The target is coatomer subunit zeta from Palpitomonas bilix.

Target sequence: MQCLIVFNEKREVLLQRVYNPLDSMSVQAIWKWLERTGDKCLTNDVCIDRENEKCFAVKGNGSLFCLVCADVSRGTATGIDELSLIQVLDAVLMNVESTIGKGGADRQLAEHHGKICSVIDTLLRDGTIQYVDPPKVEQFAKMRWTE

Starting binder sequence: SNSSSNKATIKIIVRFVKRNLEDPELGEEEGLKVVEKKLKRGPWFSSLKGVKALAKKSKKMKKKAPKEDKKYYQVLIDILEKEIKRKEEEEANQ

All structures here are computed, and each outcome reflects a prediction about the interface, not a measured affinity.

## Round 1: N2S

Binder N2, in the N-terminal loop, has no steady contact with the target. The prediction for N2S is level with that for the parent sequence, the best design so far. Serine finds no partner either, and the mutation is set aside.

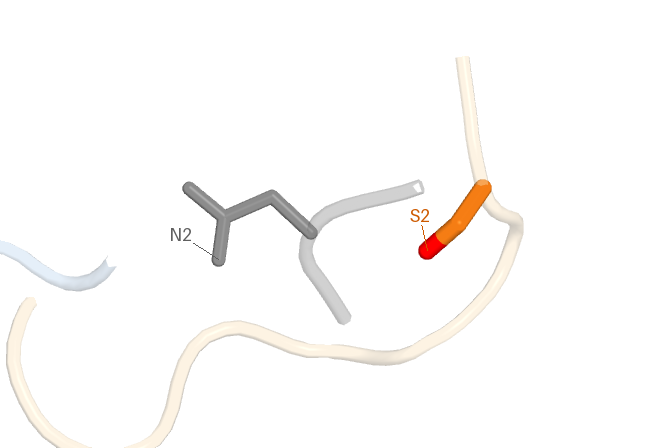
N2S, with the old binder overlaid on the new pose, has no target residue close enough to draw; close-ups show old side chains in gray, new ones in orange and target residues in blue. Each close-up shows one of several predicted models, with close polar atoms joined by dashes; the text counts only contacts that most of the models share.

## Round 2: K38L

In helix 2, binder K38 forms a salt bridge with target D81, hydrogen-bonds to S84 and lies against L83. K38L is predicted to impair binding severely and is dropped. No reliable pose emerges, probably because leucine is greasy like lysine's stem but lacks its charged, hydrogen-bonding tip.

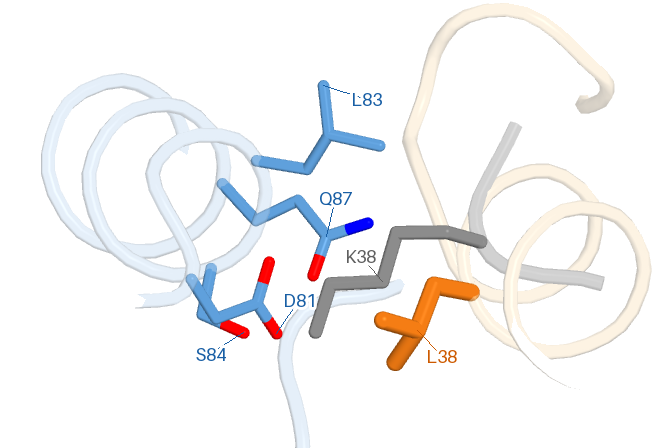
K38L with target D81, L83, S84 and Q87.

## Round 3: S5R

Binder S5, in the N-terminal loop, rests against target D45 and hydrogen-bonds to it through the backbone. S5R leaves predicted binding about the same and is not kept. Arginine gives up D45 and sits near the like-charged target K59, suggesting that little depends on this loop so far.

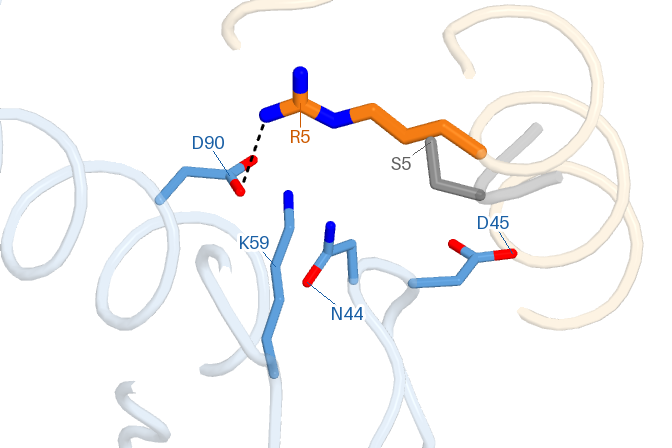
S5R with target N44, D45, K59 and D90.

## Round 4: R19Q

Binder R19, in helix 1, pairs with target E82 but also presses against the positive R50. The predicted effect of R19Q is neutral, so the parent sequence stands. Glutamine makes no lasting contact, while binder R15 takes up a salt bridge with target E82, which may compensate.

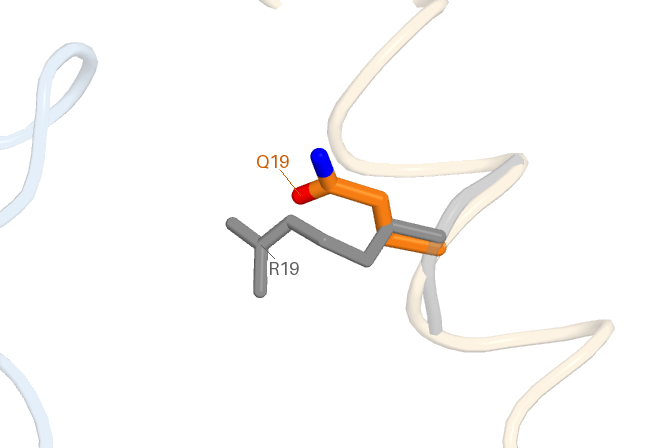
R19Q, with the old binder overlaid on the new pose and no target residue close enough to draw.

## Round 5: I12F and L39K

Binder I12, in helix 1, nestles against target V46, I48, E82 and I86; binder L39, in helix 2, only grazes target L83. The pair comes out far behind in the prediction and is dropped. The pose becomes uncertain. Phenylalanine may be too bulky, or lysine may disturb the helix's packing, but neither is tested alone.

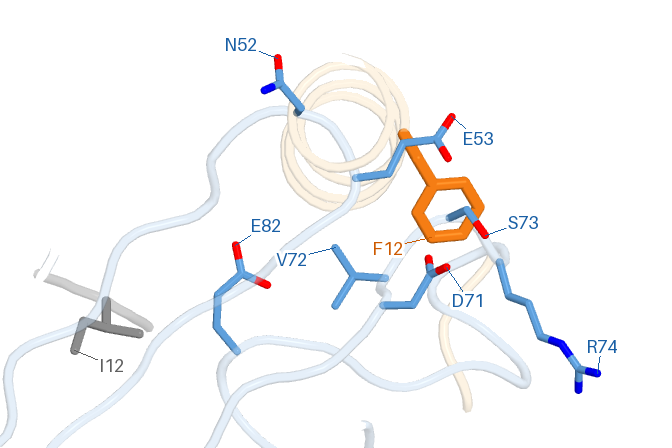
I12F, with the variant overlaid on the earlier pose, beside target N52, E53, D71, V72, S73, R74 and E82.

## Round 6: N2A and K38M

N2A changes a binder residue with no steady partner, and K38M replaces the lysine touching target D81, L83 and S84. Together they are predicted to impair binding and are discarded. Again no dependable pose forms. Given round 2, the missing charge is the likelier cause, although N2A could contribute.

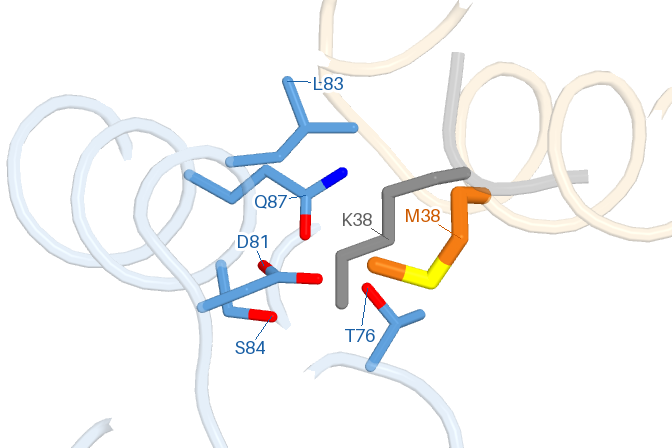
K38M with target T76, D81, L83, S84 and Q87.

## Round 7: I12T and R15K

Both mutations lie in helix 1, where binder I12 meets target V46, I48, E82 and I86, and binder R15 just brushes target I48. The predicted effect is positive, and both enter the parent sequence. The smaller, more polar threonine keeps all those partners except V46, while lysine has none. These contacts do not explain the gain or show which mutation supplies it.

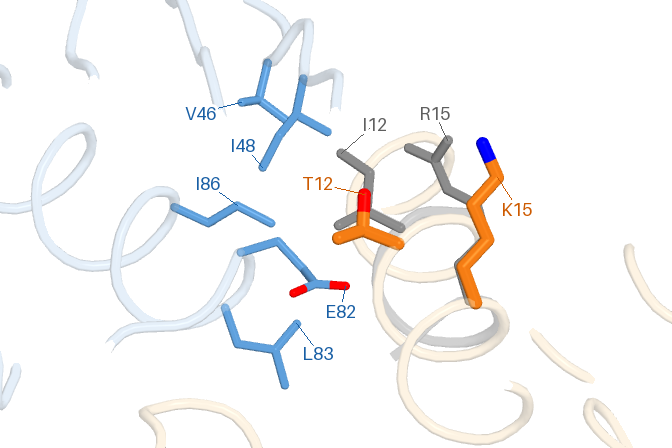
I12T and R15K with target V46, I48, E82, L83 and I86.

## Round 8: S5P and E25M

In the binder's loops, S5 now only skims target D45, and E25 has no steady partner. This variant comes out behind in the prediction and is not kept. Neither new residue engages the target, the pose shifts, and binder W44 leaves target L83. Proline may constrain the loop awkwardly, but the two effects cannot be separated.

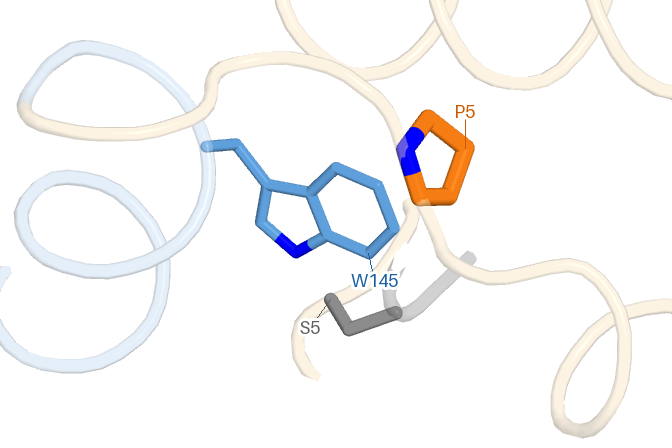
S5P, with the old binder overlaid on the new pose, beside target W145.

## Round 9: S3P

Binder S3, in the N-terminal loop, holds no steady contact. S3P is predicted to improve binding greatly and joins the parent sequence. Proline itself only brushes target K59 and D90, but its neighbors settle in. Binder S1 lies against target L93, and the backbones of binder S1 and N2 hydrogen-bond to target E97 and K59, respectively. Proline's ring probably stiffens the loop in a shape that suits this surface.

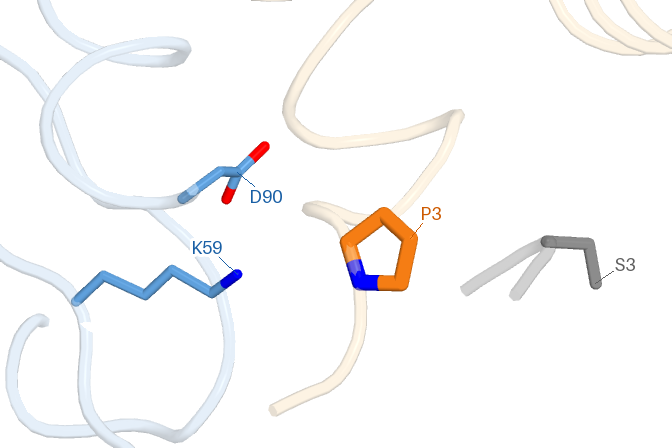
S3P, with the old binder overlaid on the new pose, beside target K59 and D90.

## Round 10: G42N

Binder G42 sits in the loop after helix 2, without a steady target partner. For G42N the predicted effect is negative, and glycine stays. Asparagine hydrogen-bonds to target Q87, but binder K38 loses target L83 and S84, and binder W44 trades target Q87 for I86. Glycine may allow a turn that positions both side chains.

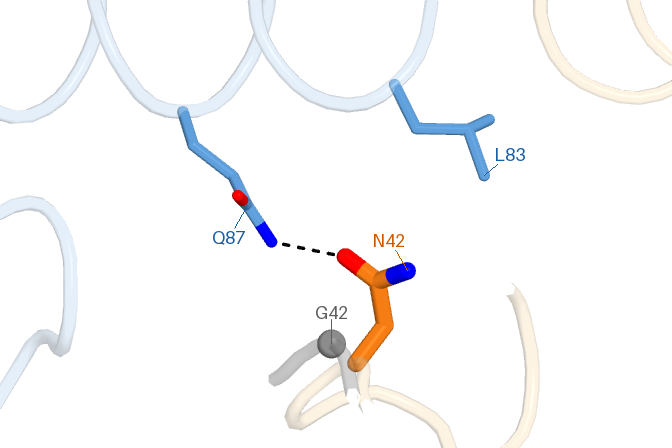
G42N with target L83 and Q87.

## Round 11: S5K

Binder S5 now hydrogen-bonds to target D45 through both backbone and side chain. S5K falls far behind in the prediction and is dropped. Despite its complementary charge, lysine does not hold D45, and binder N2 and S4 lose target K59 and V46, respectively. Arginine was tolerated in round 3, so serine seems to matter more once the loop is docked.

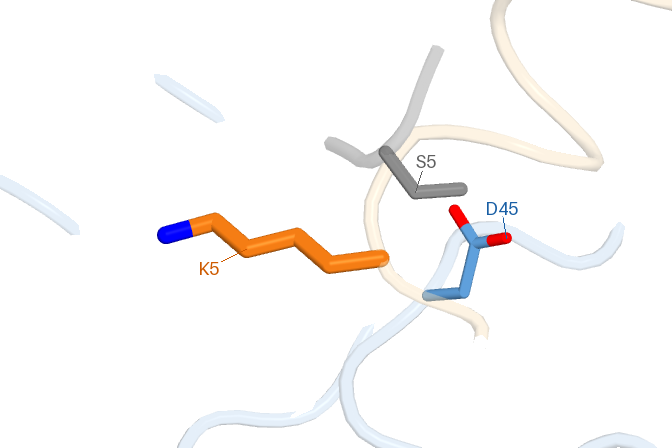
S5K with target D45.

## Round 12: F16L

Binder F16, in helix 1, covers target D81, E82 and L83. The predicted effect of F16L is strongly negative, so phenylalanine remains. Leucine keeps D81 and L83 but misses E82, and binder K15 and R19 lose hydrogen bonds to the target backbone. The broad ring probably seats the helix better than a smaller, branched side chain.

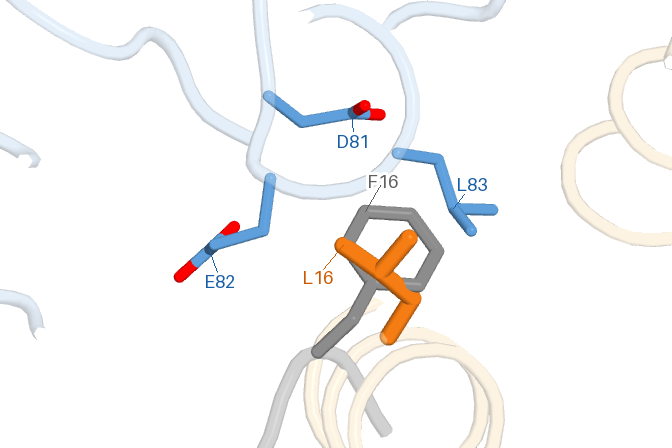
F16L with target D81, E82 and L83.

## Round 13: T12I and D23E

Binder T12 touches target I48, E82 and I86, while binder D23, in the loop after helix 1, forms a salt bridge with target R74. The combination is predicted to impair binding and is discarded. Isoleucine gains V46 but loses E82, and glutamate scarcely reaches R74. The longer acid may misplace its charge, though either mutation could be responsible.

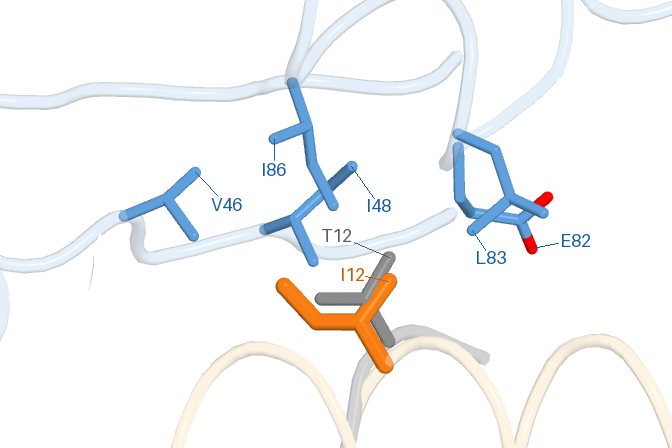
T12I with target V46, I48, E82, L83 and I86.

## Round 14: K11P

Binder K11, in helix 1, makes no lasting target contact. K11P comes out ahead in the prediction and is carried forward. Proline has no partner either, but binder T9 now meets target I86, while some contacts farther along the chain disappear. Proline usually disrupts helices; near the start of this one it may adjust the approach to the target, though the cause is unclear.

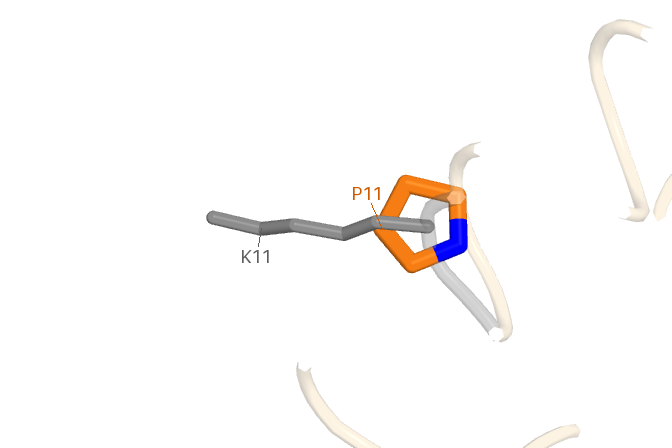
K11P, with no target residue close enough to draw.

## Round 15: T12I

Binder T12 still lies against target I48, E82 and I86. On its own, T12I leaves predicted binding essentially unchanged, and threonine stays. Isoleucine touches the same residues, so either β-branched side chain appears to fit. This hints that R15K mattered in round 7 and D23E in round 13, although the parent sequences differ.

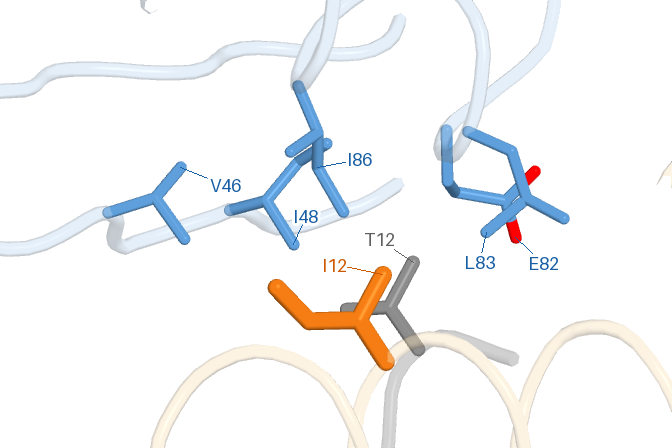
T12I with target V46, I48, E82, L83 and I86.

## Round 16: S4V

In the N-terminal loop, binder S4 rests on target V46 and hydrogen-bonds to D90 through backbone and side chain. S4V is predicted to impair binding sharply and is dropped. Valine makes no steady contact, the pose shifts, and binder S1 and N2 release target L93, E97 and K59. The serine hydroxyl probably helps pin down the whole loop.

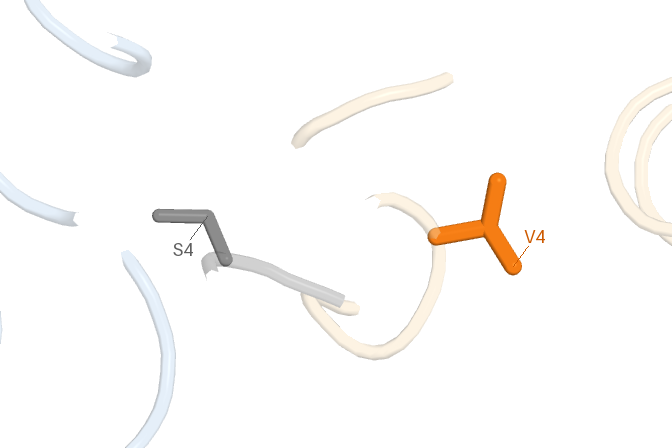
S4V, with the old binder overlaid on the new pose and no target residue close enough to draw.

## What the predictions favor

The best design carries S3P, K11P, I12T and R15K. It comes out far ahead of the start in the prediction, with a confidently modelled interface.

Its sequence is: SNPSSNKATIPTIVKFVKRNLEDPELGEEEGLKVVEKKLKRGPWFSSLKGVKALAKKSKKMKKKAPKEDKKYYQVLIDILEKEIKRKEEEEANQ

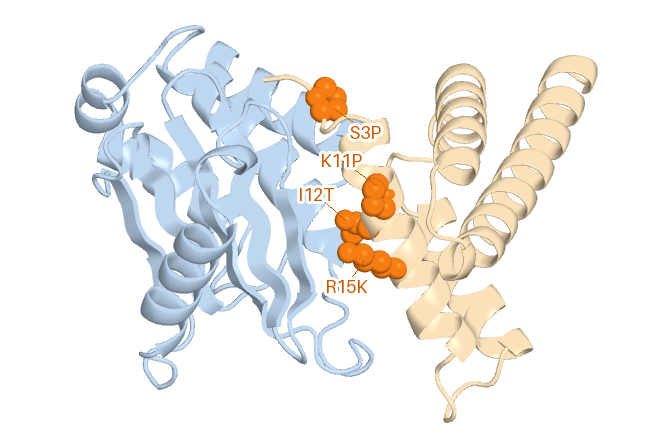
The final complex, with the target in pale blue, the binder in pale orange and side chains that differ from the start as orange spheres.

The predictions favor a docked N-terminal loop, with proline at binder position 3 and small hydroxyl side chains at 4 and 5 to meet target D90 and D45. In helix 1, they favor threonine or isoleucine at 12, against target I48 and I86, and phenylalanine at 16, over target D81, E82 and L83. Proline at 11 helps without a steady contact of its own.

Binder position 38 appears to need lysine's positive tip for target D81 and S84. Glycine is preferred at 42, near binder W44, which rests on target L83 and Q87. Binder D23 and E25 pair with target R74, though neither is tested alone, while the charge at binder position 19 appears dispensable in the starting design.

The predictions argue against hydrophobic replacements at binder positions 4 and 38, lysine at 5 in the docked loop, leucine at 16, and any new hydrogen bond that comes at the cost of established neighboring contacts.